The target is a permease from Enterobacteriaceae, possibly just one domain of it: MKPLSESTLSQQQTEQQRIADEQARLDTCRKALESLKEVKPKQADKLGNEFTALLSAASQYNSVRSKVAEPTKQGIDSMYQFKSIKLCADIEKELIDSLVKRGENVQP

The starting binder was an 87-residue minibinder: SEEEEEEELRQARRNMYFLSLFYKFVKKEIIRNKDEDEVRIAKRFLRDQAEQPASNLSSPKARELIFDFVEELVEELEELAEEIFGD

Folding the sequences together gives this model.
């Protein structure tokens, strides 16, 4: 039996941490999206569809990520990170805007 | 040493290549979506993505290479934003 290299095990651990970090970010988005459903259900449906599409695309990429060349892998990782950050910002902005408008509606 | 500096310069160039791939992607996204918030988020993201690799480098030359490149990309994003959203 040939010993496996330590760098292979380290790469698997690093990949698991990256995946966990992405999932934690998306879980925060999911909670904000659920809150948005209570205030703007149509907008929440639109952003929810984008959220589901992002999860599906990221999952598909992660299943083949080990076969992608390193510089391209880093670029694609950053692409998904950016999309998740932007989507989370959109959801939170819609939620905050809705709550602010409710406060403005009580003004005279 | 010269050998350590050369290795750090190679690492910096790999990070610059990765940043260029992200920039090309984000430029397409900004042009397609015409969403000014993407510009602000992309600029923050570029600077954040440079901080960790630069902190691992001891060569001032290697660190400067990454930060100078990031600022060039940020300037290009600002020019793109002025072209799309400026009036």
């Amino acid at each position: 039996m040939k010993p496996l290299s330590e760098s292979t095990l380290s790469q698997q651990q690093t990949e698991q941490q990256r995946i966990a970090d992405e999932q934690a970010r998306l879980d925060t988005c999911r909670k904000a999206l659920e809150s948005l459903k209570e205030v703007k259900p149509k907008q929440a449906d639109k952003l929810g569809n984008e959220f589901t599409a992002l999860l599906s695309a990221a999952s598909q990429y992660n299943s083949v990520r080990s076969k992608v060349a390193e510089p391209t892998k880093q670029g694609i990782d950053s692409m998904y990170q950016f999309k998740s950050i932007k989507l989370c910002a959109d959801i939170e902005k819609e939620l905050i805007d809705s709550l602010v408008k409710r406060g403005e509606n009580v003004q005279p | 040493s010269e050998e350590e500096e050369e290795e750090e310069l190679r690492q910096a160039r790999r990070n610059m290549y990765f940043l260029s791939l992200f920039y090309k992607f984000v430029k397409k996204e900004i042009i397609r979506n015409k969403d000014e918030d993407e510009v602000r988020i992309a600029k923050r993201f570029l600077r954040d993505q440079a901080e960790q690799p630069a902190s691992n480098l001891s060569s001032p030359k290697a660190r400067e290479l990454i930060f100078d490149f990031v600022e060039e990309l940020v300037e290009e994003l600002e020019e793109l934003a002025e072209e799309i959203f400026g009036d």

The site is a helical stretch of the target from Glu70 to Lys93, where nonpolar residues such as Pro71, Met79 and Phe82 lie among polar and charged ones. All structures and outcomes here are computed predictions, untested by experiment. Each design was compared with its parent, the best design up to that point. The first parent was the starting binder, which could not be placed on the target with confidence.

## Design 1: Gln49Lys

As a result of Gln49Lys, the binder gained predicted affinity. It now had a defined position, with Lys49, on its second helix, resting against the target's Ser78 and hydrogen bonding to Gln81. Lysine's long reach and terminal hydrogen bond donor may suit this polar patch. This design became the parent.

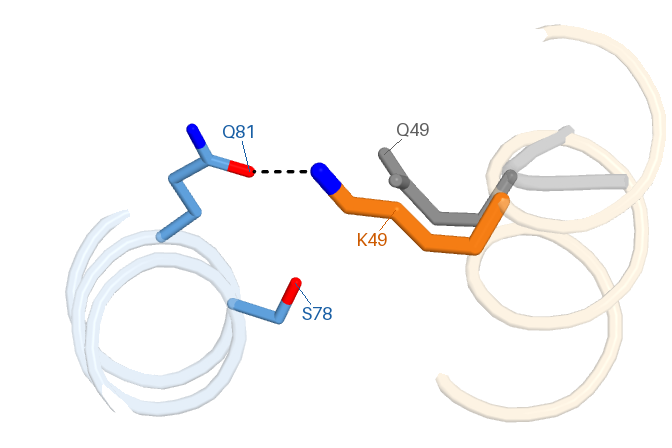
Gln49Lys beside Ser78 and Gln81, with the old side chain in gray, the new one in orange and target residues in blue. Here and below, any dashes link polar atoms that lie close in one sampled model; the description keeps to bonds found in a majority of the models.

## Design 2: Glu38Asp

With Glu38Asp on the binder, predicted binding fell far below the parent's. Glu38, also on helix 2, had lain against the target's Phe82 and Lys86, and with aspartate the model no longer settled on a binding position. Both residues are negative, so glutamate's extra methylene probably mattered for reach and packing. Glu38 stayed.

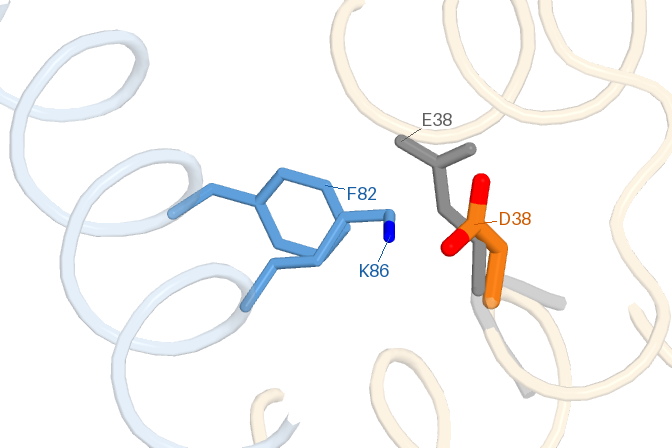
Glu38Asp with the target's Phe82 and Lys86.

## Design 3: Phe22His/Ile41Leu

In the Phe22His/Ile41Leu variant, modelled binding was about as strong as in the parent. On helix 1, Phe22 had covered the target's Ser78, Met79 and Phe82. The more polar histidine met Gln74 and hydrogen bonded to Ser78, but left both hydrophobic residues. On helix 2, Leu41 kept isoleucine's contact with Lys86 and lost Phe82, which the binder's Glu29 now touched. The parent was unchanged.

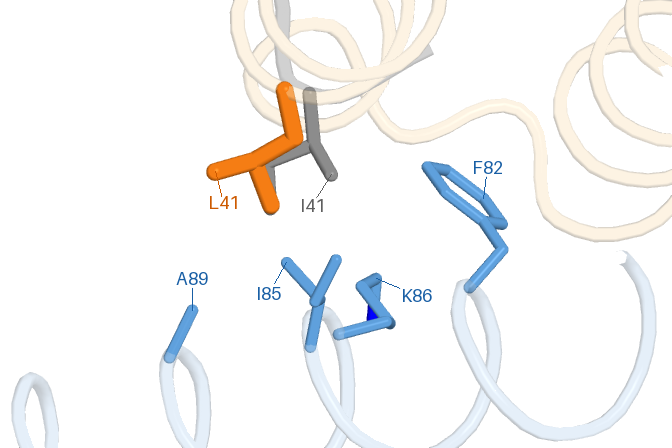
Ile41Leu near the target's Phe82, Ile85 and Lys86.

## Design 4: Ile41Leu

For Ile41Leu alone, predicted binding improved. Leucine held both Phe82 and Lys86 on the target and added Ile85, perhaps because it branches farther from the backbone than isoleucine. The binder's Arg14 and Leu21 also reached Pro71 and Thr72, although its Asp37 lost a salt bridge to Lys93 and its Phe45 left Ser78. By comparison, His22 seems to have cancelled this benefit in design 3. Leu41 was carried forward.

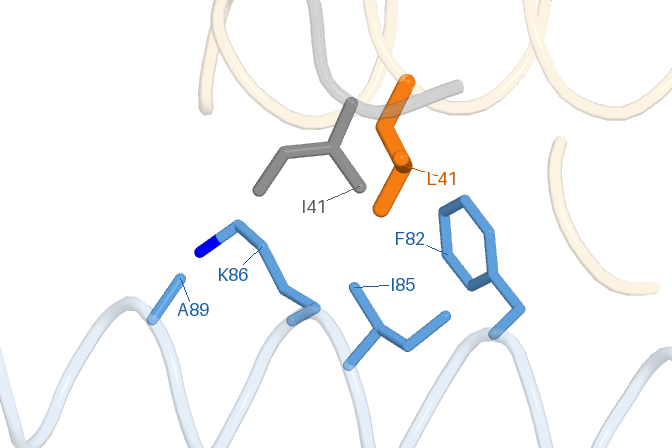
Ile41Leu with the target's Phe82, Ile85, Lys86 and Ala89.

## Design 5: Glu38Tyr

Glu38Tyr caused a large loss of predicted affinity. Where glutamate had fitted against the target's Phe82 and Lys86, tyrosine left the binder without a reliable placement. A ring might seem a natural partner for Phe82, but it is bulky and brings no negative charge to complement the lysine. It was not kept.

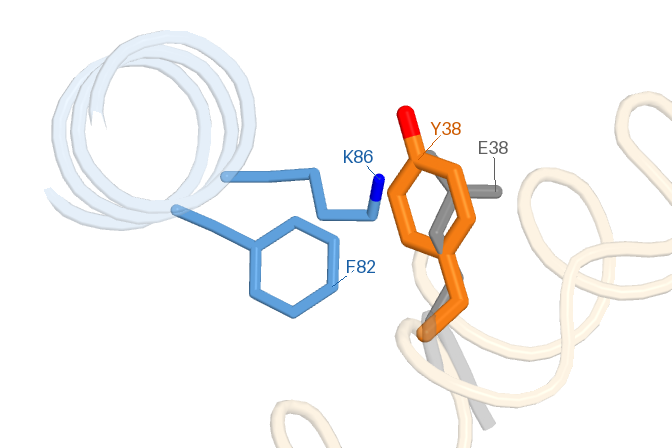
Glu38Tyr beside the target's Phe82 and Lys86.

## Design 6: Tyr17Asn/Glu38Trp

Tyr17Asn/Glu38Trp sent modelled binding sharply down from the parent. Tyr17, on helix 1, had rested on the target's Pro71, and Glu38 on Phe82 and Lys86, but the new complex was too uncertain to assign contacts. Either substitution could have contributed, though the earlier results at position 38 make tryptophan the likelier cause. Both were discarded.

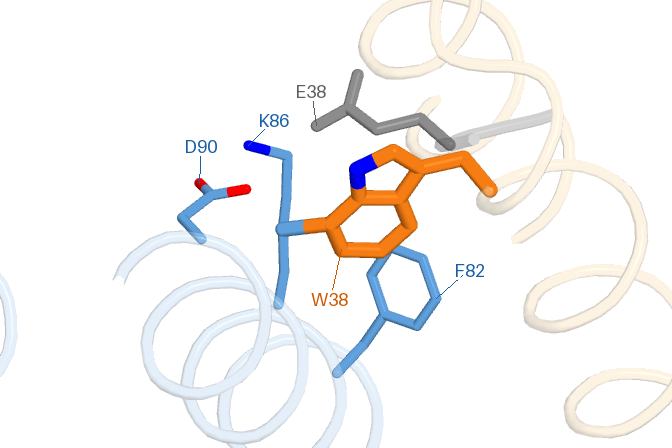
Glu38Trp with the target's Phe82, Lys86 and Asp90.

## Design 7: Glu4Gln/Phe18Gly

The Glu4Gln/Phe18Gly variant was predicted to bind more strongly than the parent. Both positions are on helix 1, and residue 4 made no lasting contact in either form. Phe18 had pressed against the target's Pro71, Gln74 and Gly75, whereas glycine only grazed Pro71 and Gly75. The binder's Ala42 also left Phe82.

Lost contacts do not explain a gain. Removing the ring may have let the helices sit together more comfortably, but neither substitution was tested alone. Both entered the parent.

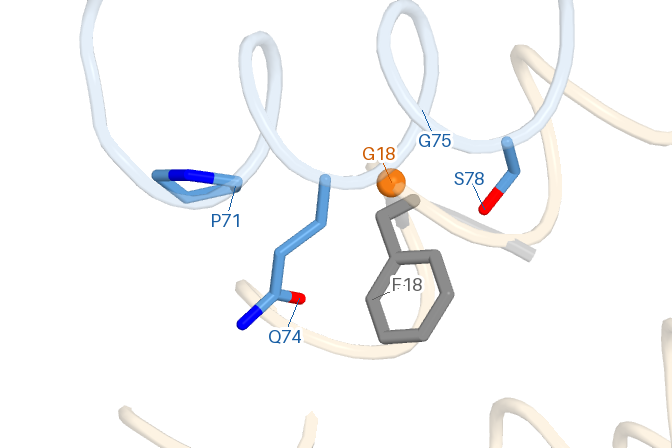
Phe18Gly facing the target's Pro71, Gln74 and Gly75.

## Design 8: Asn15Thr/Glu38Val

For Asn15Thr/Glu38Val, predicted binding deteriorated greatly. Residue 15, on helix 1, merely traded a glancing contact with the target's Gln74 for one with Pro71. Val38 still touched Phe82 and Lys86, while the binder's Ala42 regained Phe82 and Leu41 lost Ile85. These small shifts hardly account for the drop, but valine lacks both the length and the charge of glutamate. The parent stood.

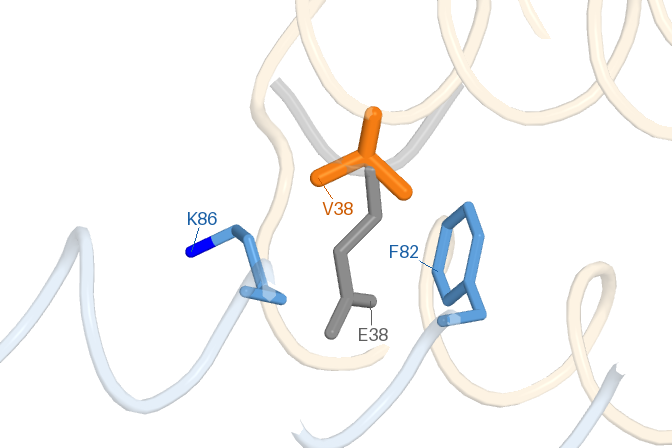
Glu38Val against the target's Phe82 and Lys86.

## Design 9: Leu21Arg/Phe45Ile

Leu21Arg/Phe45Ile reduced the computed affinity. On helix 1, Leu21 had leaned on the target's Thr72, but arginine found no stable partner. On helix 2, Phe45 had spanned Gln81, Phe82 and Ile85, and isoleucine exchanged Ile85 for Ser78.

Polar contacts shifted too. The binder's Glu38 gained a salt bridge to Lys86, its Glu29 lost one to Lys83, and Lys49 swapped its hydrogen bond to Gln81 for a backbone one with Gln74. Poorer hydrophobic packing at either position could explain the decline, and neither substitution was retained.

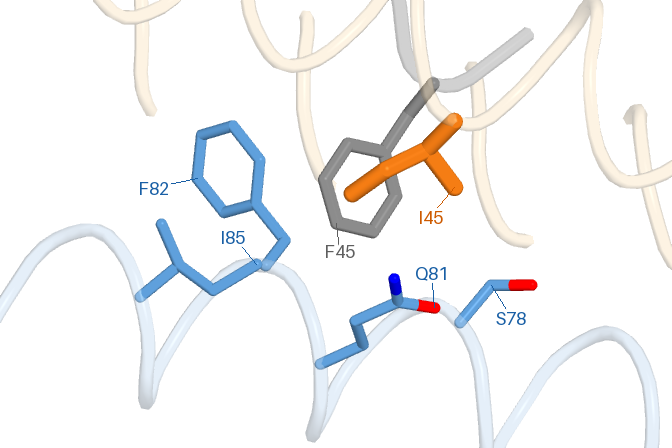
Phe45Ile among the target's Ser78, Gln81, Phe82 and Ile85.

## Design 10: Asn15His/Phe45Val

With Asn15His/Phe45Val, modelled binding went down relative to the parent. His15 turned asparagine's faint contact with the target's Gln74 into packing and a hydrogen bond. Val45, however, reached only Gln81, giving up Phe82 and Ile85, and the binder's Glu29 again lost its salt bridge to Lys83. Together with design 9, this suggests that position 45 needs a large hydrophobic side chain. The pair was dropped.

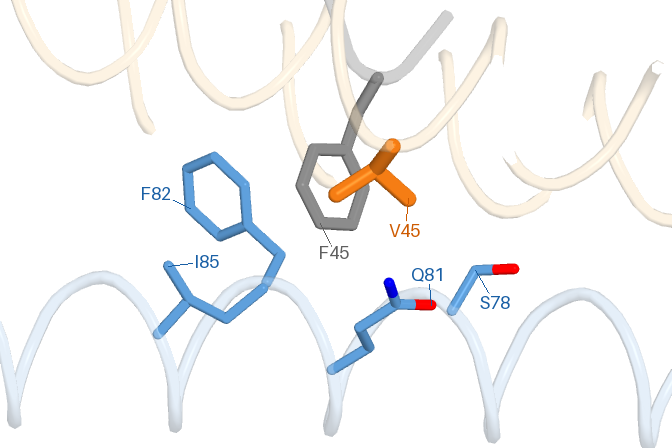
Phe45Val near the target's Gln81, Phe82 and Ile85.

## Design 11: Tyr17Ala/Leu21Ile

In the Tyr17Ala/Leu21Ile variant, the predicted interaction was stronger than in the parent. Tyr17 had by now only brushed the target's Pro71 and Thr72, whereas the small alanine sat against Pro71. Ile21 kept Thr72 and added Gly75, whose lack of a side chain leaves room for a close approach.

On helix 2, Ala42 gained Phe82 and Phe45 gained Ser78, while Leu41 lost Ile85. The binder's Arg32 also no longer sat near the like-charged Lys83. The pair may have seated the binder more snugly, and both were carried forward.

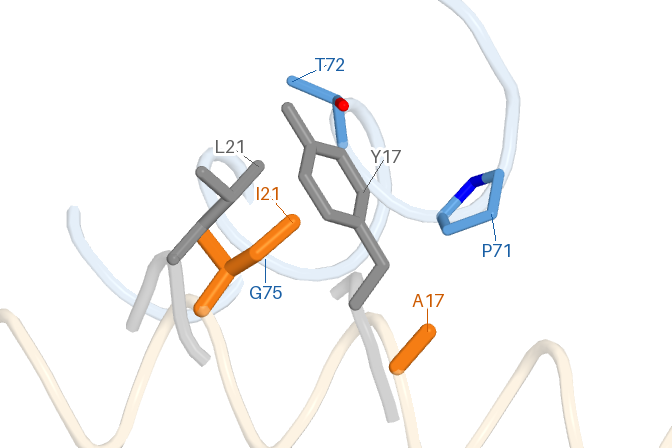
Tyr17Ala and Leu21Ile with the target's Pro71, Thr72 and Gly75.

## Design 12: Arg14Val/Lys61Arg

For Arg14Val/Lys61Arg, binding was predicted to improve. Arg14, on helix 1, had touched the target's Pro71, and valine met both Pro71 and Glu70. The binder's Ala54, in a loop, gained Gln74, while Ala17 left Pro71. Residue 61, on helix 3, had no steady contact before or after. A compact hydrophobic group beside the proline ring is therefore the more plausible cause, though it was not isolated. This became the parent.

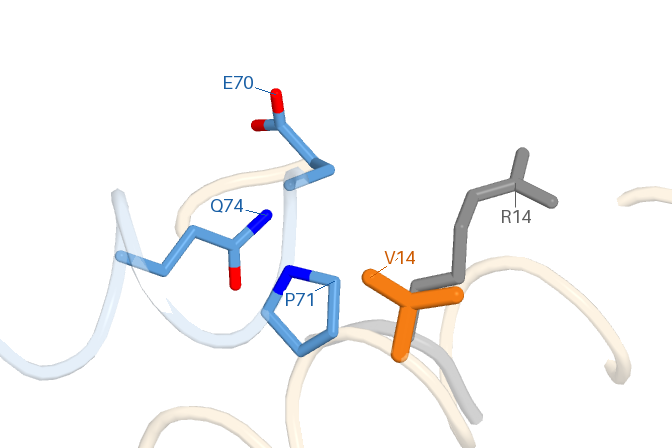
Arg14Val beside the target's Glu70 and Pro71.

## Design 13: Gly18Leu/Phe25Leu

As a result of Gly18Leu/Phe25Leu, much of the predicted affinity was lost. Gly18 had skimmed the target's Pro71, Gln74 and Gly75, while leucine pressed on Gln74. Phe25, farther along helix 1, had covered Met79, Phe82 and Lys83, but leucine kept only Met79. The binder's Val14 and Ala54 also lost their contacts, as though added bulk at position 18 had pushed that end away. Neither substitution was kept.

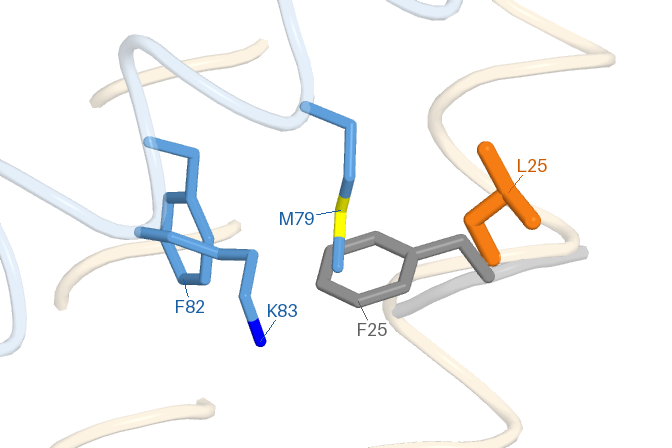
Phe25Leu with the target's Met79, Phe82 and Lys83.

## Design 14: Phe25Leu/Leu41Ile

Phe25Leu/Leu41Ile left computed binding roughly level with the parent. Leu25 again touched only the target's Met79, and Ile41 met Phe82 and Lys86 just as leucine had. New contacts from the binder's Ile21 to Pro71 and Glu29 to Met79 may have compensated for the missing ring. Since Leu25 was tolerated here, Leu18 looks the likelier cause of the drop in design 13. The parent remained.

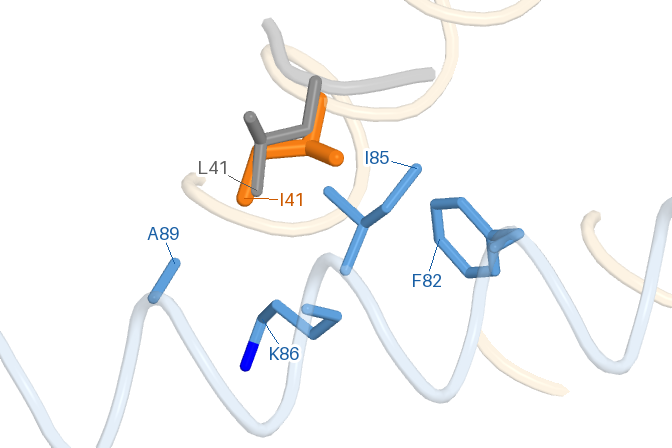
Leu41Ile near the target's Phe82, Ile85 and Lys86.

## Design 15: Val14Ile/Ala54Lys

The Val14Ile/Ala54Lys variant was expected to bind about as well as the parent. Isoleucine, chemically close to valine, kept the contacts with the target's Glu70 and Pro71. In the loop, lysine gave up alanine's contact with Gln74 and only grazed the target's Arg18 and Gln81. Both positions appear to allow some variation, but neither substitution was adopted.

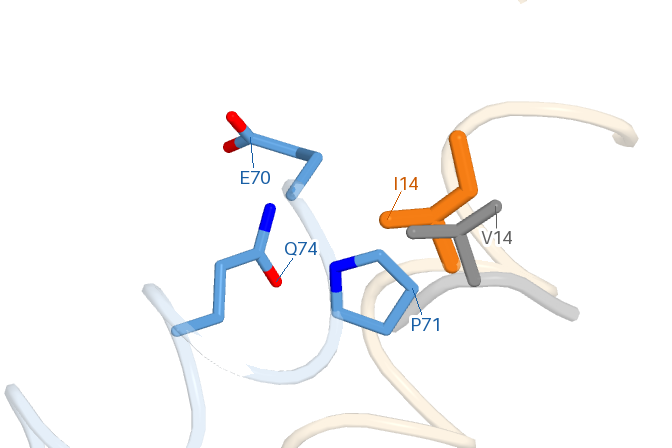
Val14Ile beside the target's Glu70 and Pro71.

## Design 16: Lys49Ala

For Lys49Ala, predicted binding weakened. Alanine could not make lysine's hydrogen bond to the target's Gln81 and had no consistent contact. The binder's Ala42 and Ala54 also left Phe82 and Gln74, although Ala17 and Leu41 regained Pro71 and Ile85. Like design 1, this single substitution points to the value of a long hydrogen bond donor here. Lys49 stayed.

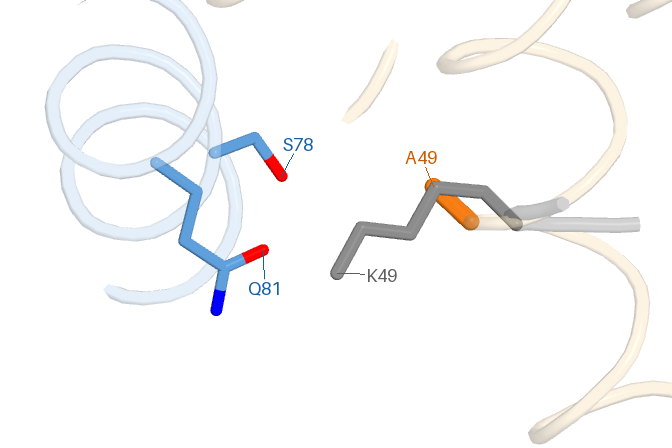
Lys49Ala facing the target's Ser78 and Gln81.

## Design 17: Ile21Phe/Glu38Asp

Ile21Phe/Glu38Asp brought a large fall in predicted affinity. Phe21 kept the target's Gly75 but traded Thr72 for Ile76. Asp38 formed a salt bridge with Lys86 yet lost Phe82, as did the binder's Ala42. The ring's share of the loss is unknown, but the result echoes design 2 and suggests that charge alone cannot replace glutamate. The pair was discarded.

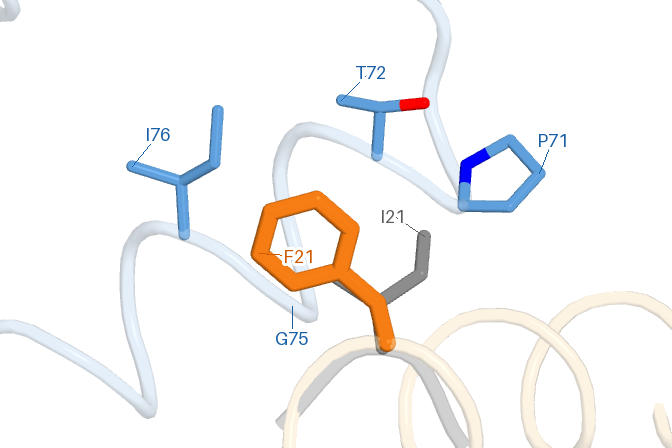
Ile21Phe with the target's Thr72, Gly75 and Ile76.

## What this target wants

Design 12 was the best overall, predicted to bind far better than the starting binder and with a confidently modelled interface. It carried Glu4Gln/Arg14Val/Tyr17Ala/Phe18Gly/Leu21Ile/Ile41Leu/Gln49Lys/Lys61Arg.

Its sequence: SEEQEEEELRQARVNMAGLSIFYKFVKKEIIRNKDEDEVRLAKRFLRDKAEQPASNLSSPRARELIFDFVEELVEELEELAEEIFGD

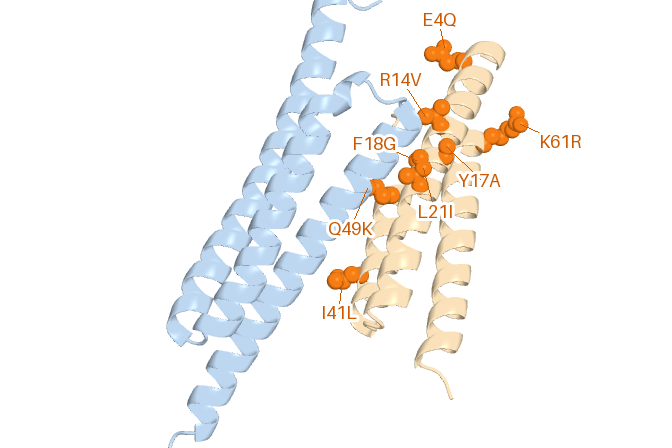
The whole final complex, with the target in pale blue, the binder in pale orange and side chains that differ from the start as orange spheres.

The predictions favor a binder that surrounds the target's Phe82, here with Phe22, Phe25 and Val26 from helix 1 and Glu38, Leu41, Ala42 and Phe45 from helix 2. Phenylalanine looks preferable at 22 and 45, while leucine at 25 and isoleucine at 41 were tolerated together. Glutamate at 38 is the clearest preference, since every design that replaced it fared far worse. It lies against the target's Lys86, which also forms a salt bridge with the binder's Asp35. Lysine at 49 supplies the hydrogen bond to Gln81.

Opposite the target's Glu70 to Gly75, the predictions favor compact side chains: valine or isoleucine at 14, alanine at 17, glycine at 18 and isoleucine at 21, though these were only tested in pairs. They argue against bulk at 18, arginine or a ring at 21, a smaller residue at 45, alanine at 49, and trading packing around Phe82 for a new hydrogen bond or salt bridge.